# Minibinder mutations against cyanate hydratase

The target is cyanate hydratase from Synechococcus sp.

Target sequence: MTSAITEQLLKAKKAKGITFTELEQLLGRDEVWIASVFYRQSTASPEEAEKLLTALGLDLALADELTTPPVKGCLEPVIPTDPLIYRFYEIMQVYGLPLKDVIQEKFGDGIMSAIDFTLDVDKVEDPKGDRVKVTMCGKFLAYKKW

Starting binder sequence: SEAREAFKDEVEDLADELEIYLVRKYENASPGIQAALISLLGDIKDAINRYDKAGDSREQLIQNLKGALERFIRRLAAQ

Co-folded model of the target and the binder:
Amino acid sequence: MTSAITEQLLKAKKAKGITFTELEQLLGRDEVWIASVFYRQSTASPEEAEKLLTALGLDLALADELTTPPVKGCLEPVIPTDPLIYRFYEIMQVYGLPLKDVIQEKFGDGIMSAIDFTLDVDKVEDPKGDRVKVTMCGKFLAYKKW
Amino acid sequence: SEAREAFKDEVEDLADELEIYLVRKYENASPGIQAALISLLGDIKDAINRYDKAGDSREQLIQNLKGALERFIRRLAAQ
């Protein structure tokens, strides 16, 4: 379920034909982060909200909502049904324990930060079929010996 | 500036310690508590990024972090 402002932002983006990549150039922020603002998972600054709404031709009064911290994350434990989104859930089902084991060999006991973390998407062109490349880069937080 | 960077470093060090503590504390918690934790970590990330990338003052960063913790505590109490 998406919020009303998410629907307004997506509709305006579609109507103007503006891509997230183009918004990245305007705002100087990563396109995945910008998409997360649309989906109420990140908070924009007043300046970022104003630039975004101006580019989309939307009422600047909406900036109050974009600058207010939203409730982040899904409150219901819903496994996604969209095939593209579900693929990322399935990846953790297949590779979660292997990933954990390899990370622990390289870094020791700990967790990858959700705070000091970046996410990026690239297209890797290939004559046999283009690739989706997702890069996750998070600070490793070592569990300290007590 | 050096002062801004030093303050950011101190906040990031505290955020790291808090993240480790909360993740371990709530490792087997209910979905409602896990959702509250997800939102807190995102709020902390946003607050730090606004200070670092969007020019928020030190005072604004402190207020944003305080708000994030208050919202988290309220959600825990509602569980």
């Amino acid at each position: 379920m998406t919020s009303a402002i998410t629907e307004q932002l997506l509709k305006a983006k579609k109507a103007k034909g503006i891509t997230f990549t183009e918004l990245e150039q305007l705002l100087g922020r990563d396109e995945v982060w910008i998409a997360s603002v649309f989906y109420r998972q990140s908070t924009a600054s007043p300046e970022e909200a104003e630039k975004l709404l101006t580019a989309l031709g939307l009422d600047l009064a909406l900036a109050d909502e974009l600058t207010t911290p939203p409730v982040k994350g899904c409150l219901e434990p819903v496994i996604p049904t969209d095939p593209l989104i579900y693929r990322f859930y399935e990846i953790m089902q297949v590779y979660g324990l292997p990933l954990k084991d390899v990370i622990q060999e390289k870094f020791g006991d700990g967790i990858m930060s959700a705070i000091d973390f970046t996410l990026d998407v690239d297209k890797v062109e290939d004559p046999k079929g283009d690739r989706v490349k997702v890069t996750m880069c998070g600070k490793f937080l070592a569990y300290k010996k007590w | 500036s050096e002062a801004r960077e030093a303050f950011k470093d101190e906040v990031e060090d505290l955020a790291d310690e808090l993240e480790i503590y909360l993740v371990r504390k709530y490792e087997n918690a209910s979905p409602g508590i896990q959702a509250a934790l997800i939102s807190l970590l995102g709020d902390i990330k946003d607050a730090i990024n606004r200070y670092d990338k969007a020019g928020d003052s030190r005072e604004q960063l402190i207020q944003n972090l305080k708000g994030a913790l208050e919202r988290f505590i309220r959600r825990l109490a509602a569980q």

None of these binders has been made or assayed; all structures and binding effects are predictions.

## I38W, K45V, D46L

The starting binder is the first parent sequence. Its I38 grazes target K72 and G73, K45 hydrogen-bonds to the target backbone at I115 and F117, and D46 hydrogen-bonds to target T43 and salt-bridges K72.

Consider I38W, K45V and D46L together: they are predicted to hurt binding badly, and the parent stays. No reliable pose emerges, plausibly because valine and leucine cannot replace those polar bonds.

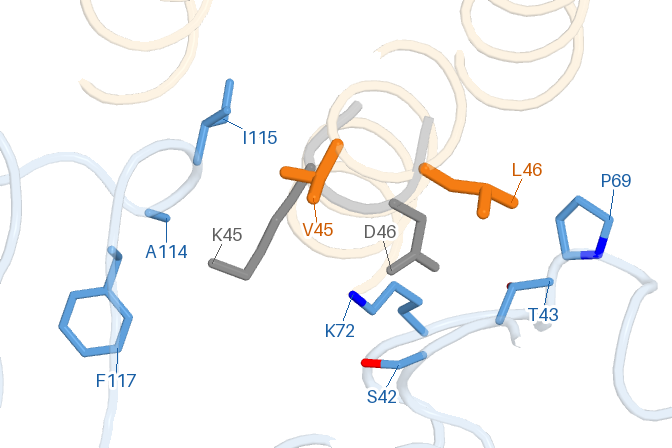
D46L and K45V near target T43, K72, I115 and F117, with old side chains gray, new ones orange and target residues blue. These views use one predicted model apiece and draw its polar contacts as dashes; the description keeps to bonds found in a majority of the models.

## D16F, D46K, I48Y

Binder D16 pairs with target K139, D46 links target T43 and K72, and I48 brushes target I115.

Due to these mutations, the predicted interaction is severely undermined, and they are dropped. The binder cannot be placed with confidence. A lysine at 46 could repel target K72, though either new aromatic ring may also interfere.

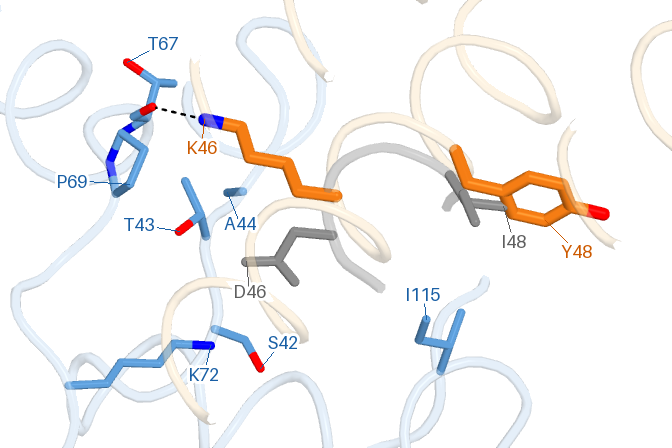
D46K and I48Y with target T43, K72 and I115.

## D16L, R50Q, I73E

Binder D16 salt-bridges target K139 and touches L141, R50 rests on target S45, and I73 makes no lasting contact.

This variant is a stronger predicted binder and becomes the parent sequence. L16 lies against target I115, D116, K139 and L141, while Q50 hydrogen-bonds to the target's T43 backbone and E73 stays clear. Broader nonpolar contact may outweigh the lost salt bridge, but no mutation is tested alone.

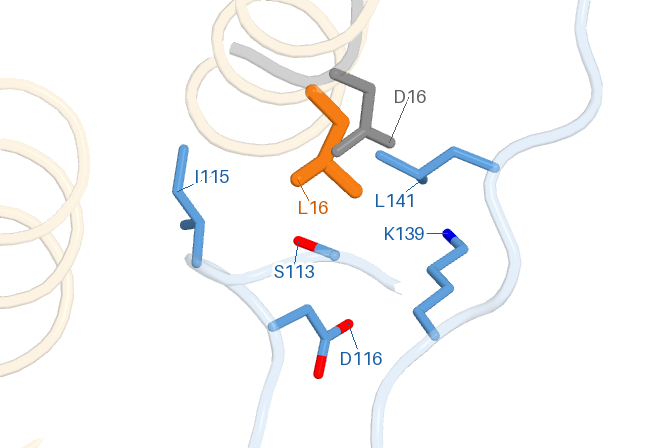
D16L with target I115, D116, K139 and L141.

## S39H, K45L, D46L

Binder S39, K45 and D46 hydrogen-bond to the target backbone at K72, F117 and T43, respectively.

Computed for this candidate: much weaker binding, so the parent stands. The model finds no dependable arrangement, probably because leucine side chains cannot make the hydrogen bonds that hold the second helix in place.

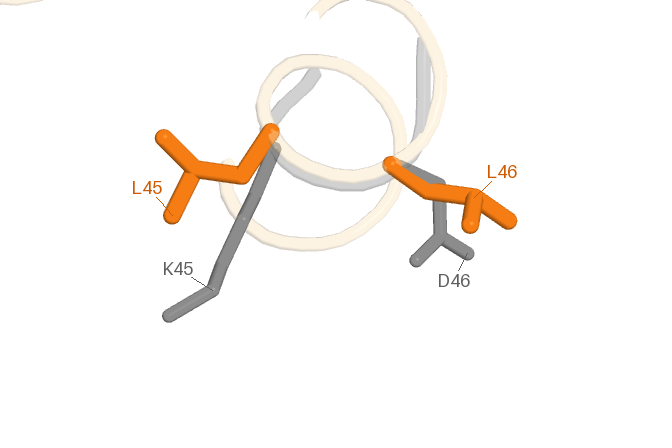
D46L and K45L, with the parent overlaid on the new pose and no target residues drawn.

## D13Y, I38Q, R75E

Binder D13 only skims target K139, as I38 does target K72 and G73, and R75 target V71.

Taken together, these mutations are predicted to hurt binding greatly and are discarded. There is no trustworthy pose, and the faint original contacts do not explain so large a loss.

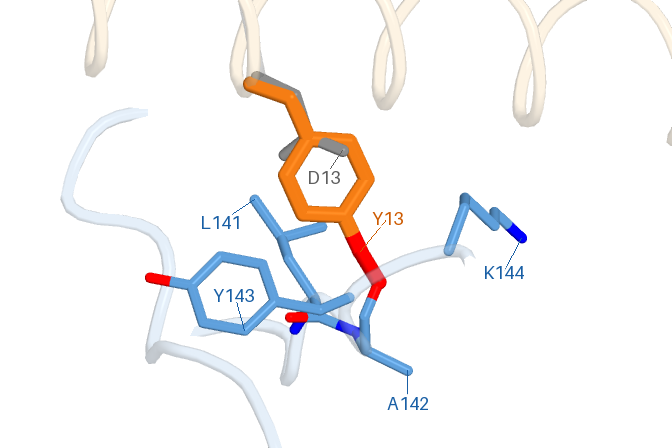
D13Y with target L141 through K144, the parent overlaid on the new pose.

## I44M, K53G, R71L

Binder I44 touches target I115, K53 sits by the like-charged target R29, and R71 leans on target P69.

With these mutations, the modelled interaction is undermined, and the parent is retained. M44 still meets target I115, but G53 and L71 lose steady contact. Those losses, and glycine's tendency to loosen helices, may outweigh gains such as a salt bridge from binder E17 to target K144.

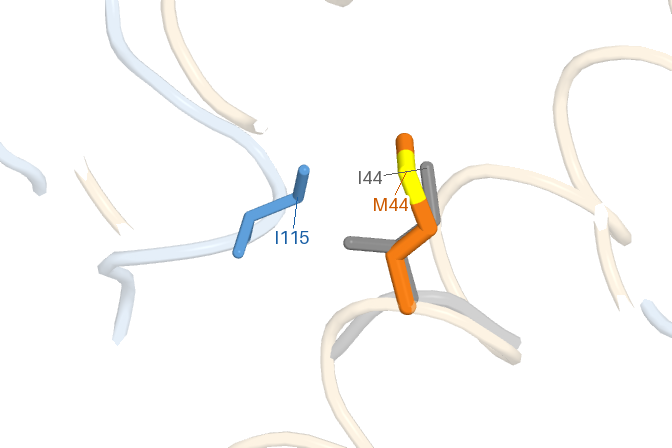
I44M beside target I115.

## R24Q, S39N

Binder R24 rests against target Y143, and S39 hydrogen-bonds to the target's K72 backbone.

The R24Q, S39N variant is a slightly stronger predicted binder and becomes the parent sequence. Both keep those contacts, while Q24 adds hydrogen bonds to target W146 and the K144 backbone, and N39 reaches target V71. Glutamine's new bonds are a plausible source of the small gain.

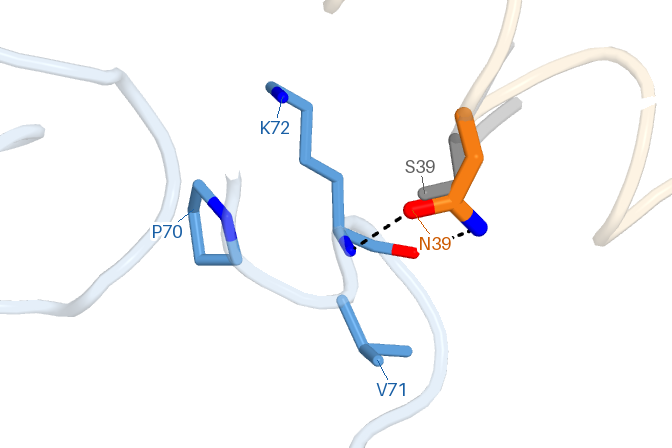
S39N with target P70, V71 and K72.

## Q24R, Q50R

Binder Q24 hydrogen-bonds to target K144 and W146, and Q50 to target T43.

Computed for restoring both arginines: weaker binding, so the glutamines stay. R24 merely touches target Y143, and R50 target S45. The missing hydrogen bonds likely contribute, as may reduced packing by binder I20 and Y21.

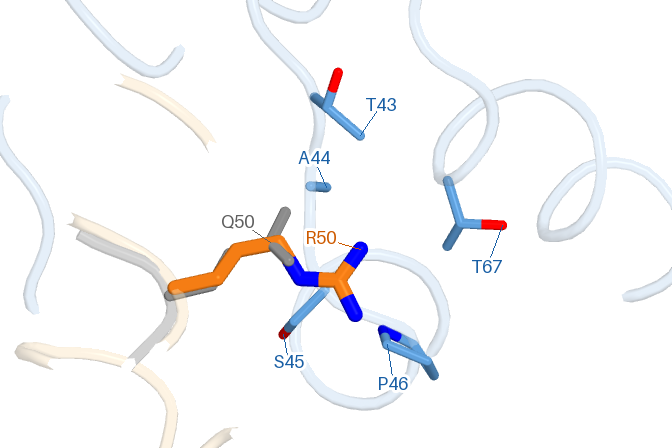
Q50R with target T43, A44 and S45.

## E12K, K53Q

Binder E12 lies near target D116 and binder K53 near target R29, each facing its own charge.

Turning to E12K and K53Q, predicted binding hardly changes, and the parent stays. K12 only grazes target D116, while Q53 hydrogen-bonds to target R29. Relieving these repulsions seems to offer little, perhaps because water already screens them.

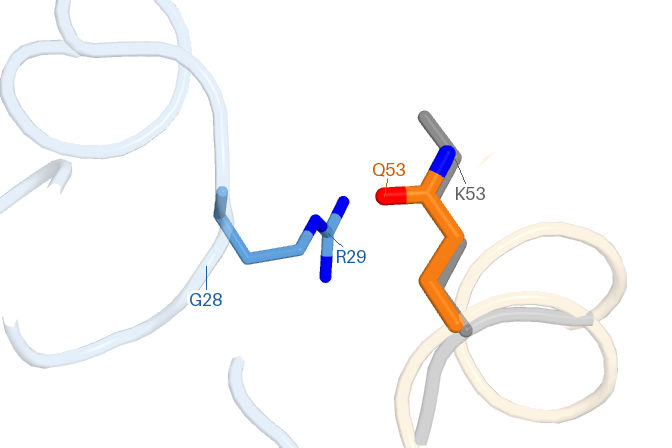
K53Q with target G28 and R29.

## L41V, I44V, K53Q

Binder L41 covers target A114 and I115, I44 also meets I115, and K53 lies against target R29.

Due to these mutations, the computed interaction weakens, and none is kept. The new residues touch the same partners, so the contacts offer no clear explanation. Shorter valines may fit less snugly around target I115, and they favor helices less.

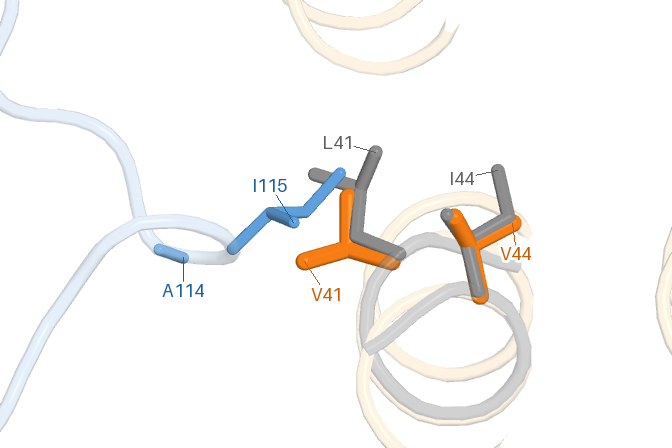
L41V and I44V with target A114 and I115.

## N39S, L41F, Q50R

Binder N39 contacts target V71 and K72, L41 sits on target A114 and I115, and Q50 bonds to the target's T43 backbone.

This variant is about level with the parent sequence in predicted binding and is not adopted. S39 loses target V71, R50 loses the backbone bond, and F41 keeps leucine's partners. Either each effect is small, or the larger ring offsets the losses.

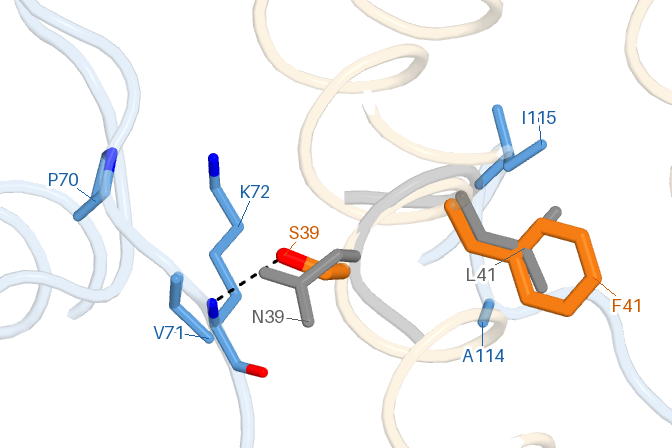
N39S and L41F with target V71, K72, A114 and I115.

## E12L, I20L, L41F

Binder E12 faces the like-charged target D116, I20 nestles among target I111, L141, A142, Y143 and W146, and L41 meets target A114 and I115.

Computed for this candidate: tighter binding, making it the parent sequence. L12 rests on target D116, L20 trades target I111 for K144, and F41 retains the same neighbors. Replacing repulsion with packing may help, although removing that repulsion in the E12K candidate brings no gain, and the contributions cannot be separated.

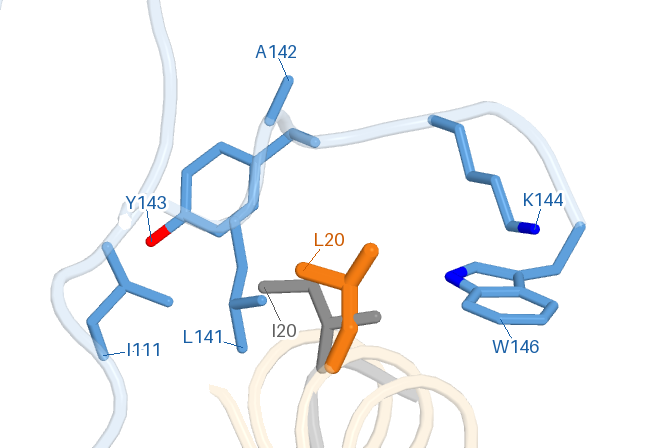
I20L with target I111, L141, Y143, K144 and W146.

## Q24V, G42D, I44L

Binder Q24 hydrogen-bonds to target K144 and W146, G42 just reaches target K72, and I44 touches target I115.

Consider the three mutations together: they are predicted to hurt binding sharply, and the parent stands. V24 keeps only target Y143, D42 presses on target K72 and bonds to it through its own backbone, and L44 still meets target I115. Losing glutamine's bonds and crowding the space beside glycine are both possible causes.

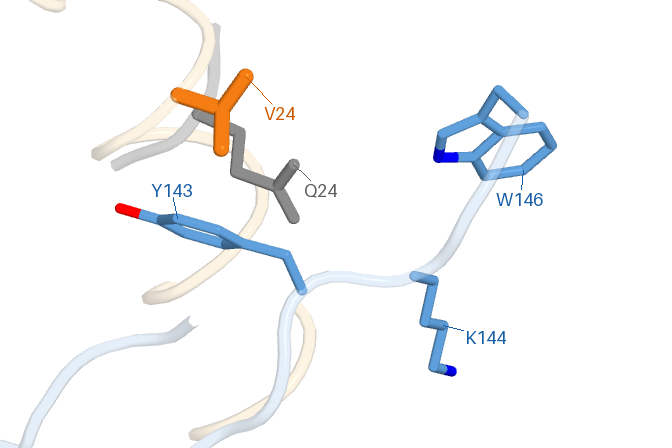
Q24V with target Y143, K144 and W146.

## N39S, N49D, Q50N

Binder N39 and Q50 bond to the target backbone at K72 and T43, while N49 brushes target R29.

Under these mutations, the predicted interaction is essentially undisturbed, and the parent is kept. S39 and N50 preserve the backbone bonds, which probably explains the tolerance. N50 also bonds to target R29, which D49 still scarcely reaches.

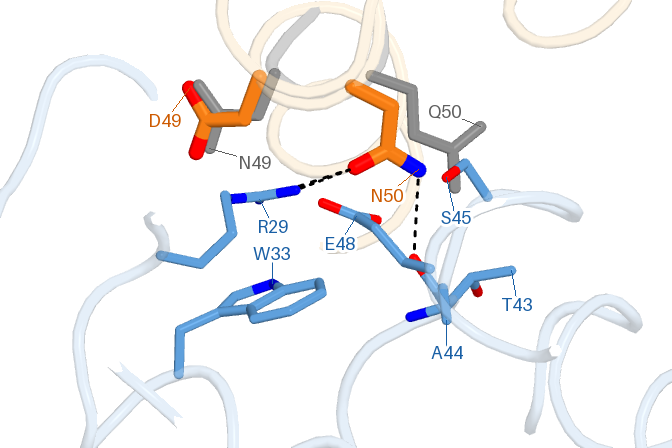
Q50N and N49D with target R29, T43 and S45.

## L16N, L20V, E73K

Binder L16 contacts target I115, D116, K139 and L141, and L20 spans target L141 through K144 plus W146. Binder E73 has no stable partner.

This variant is a weaker predicted binder than the parent sequence and is set aside. N16 retains only target L141, V20 loses target A142 and K144, and K73 remains unengaged. Thinner hydrophobic coverage by the first helix is the likely cost.

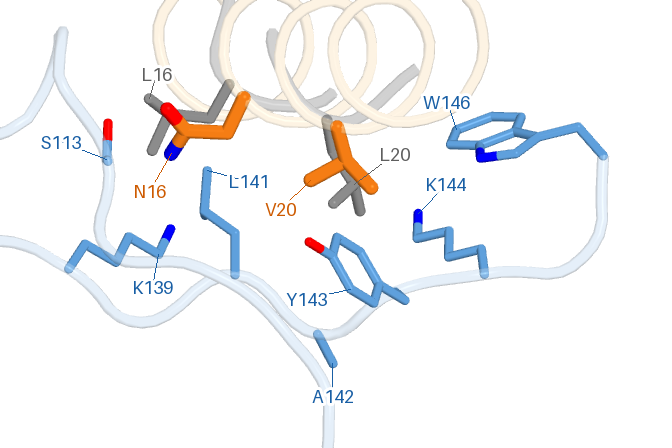
L20V and L16N with target K139, L141, Y143 and W146.

## E19Y, Q50R

Binder E19 hydrogen-bonds to target S113 and the A114 backbone, and Q50 to the target's T43 backbone.

Computed for E19Y with Q50R: far weaker binding, so the parent stays. Y19 keeps the A114 bond and reaches target I111 but loses the S113 bond, while R50 touches only target S45. Since Q50R also occurs in a neutral candidate, the bulky tyrosine is the likelier cause.

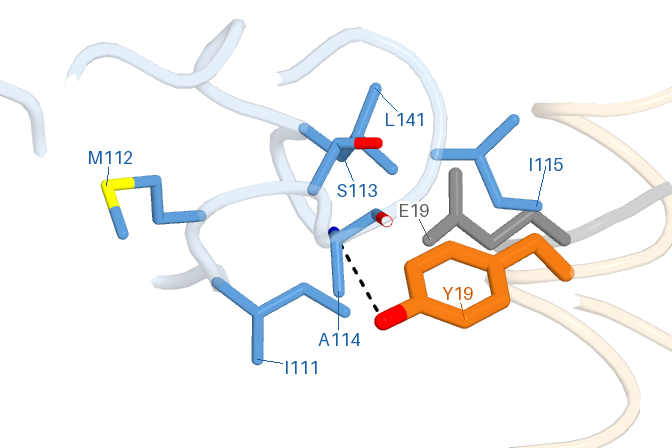
E19Y with target I111, S113, A114 and I115.

## The best design and what the target favors

The best design is the E12L, I20L, L41F candidate, which also inherits D16L, R24Q, S39N, R50Q and I73E. It is predicted to bind far better than the start, with a confidently modelled interface.

Final sequence: SEAREAFKDEVLDLALELELYLVQKYENASPGIQAALINLFGDIKDAINQYDKAGDSREQLIQNLKGALERFERRLAAQ

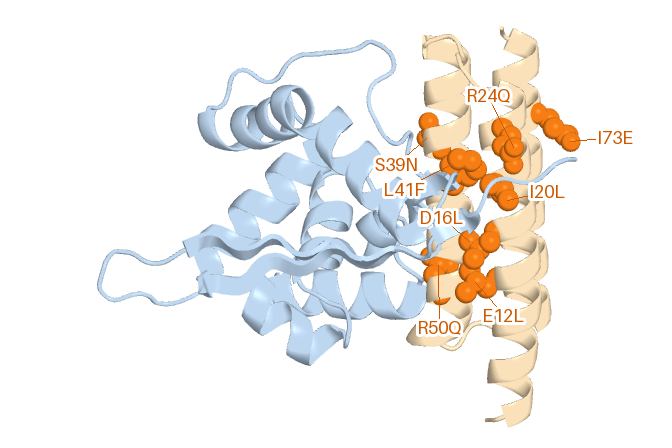
The final complex, with the target pale blue, the binder pale orange and side chains that differ from the start as orange spheres.

On the binder's first helix, the predictions favor leucines at 12, 16 and 20, covering target I115, D116 and the stretch from K139 to W146. Alongside them, they favor hydrogen bonds from E19 to target S113 and A114, and from Q24 to target K144 and W146.

On the second helix, they favor leucine or phenylalanine at 41 and isoleucine at 44 against target I115. K45 supplies a bond to the target's F117 backbone, and D46 holds target T43 and K72. Asparagine or serine suits binder position 39, and glutamine or asparagine suits 50.

The predictions disfavor replacing E19, K45 or D46, shortening the hydrophobic side chains, or giving up the amide at 24. Candidates altering the lightly contacting I38 or G42 also fare poorly, while easing like-charge pairs alone gains little. Because every candidate combines mutations, these preferences for individual positions remain inferences.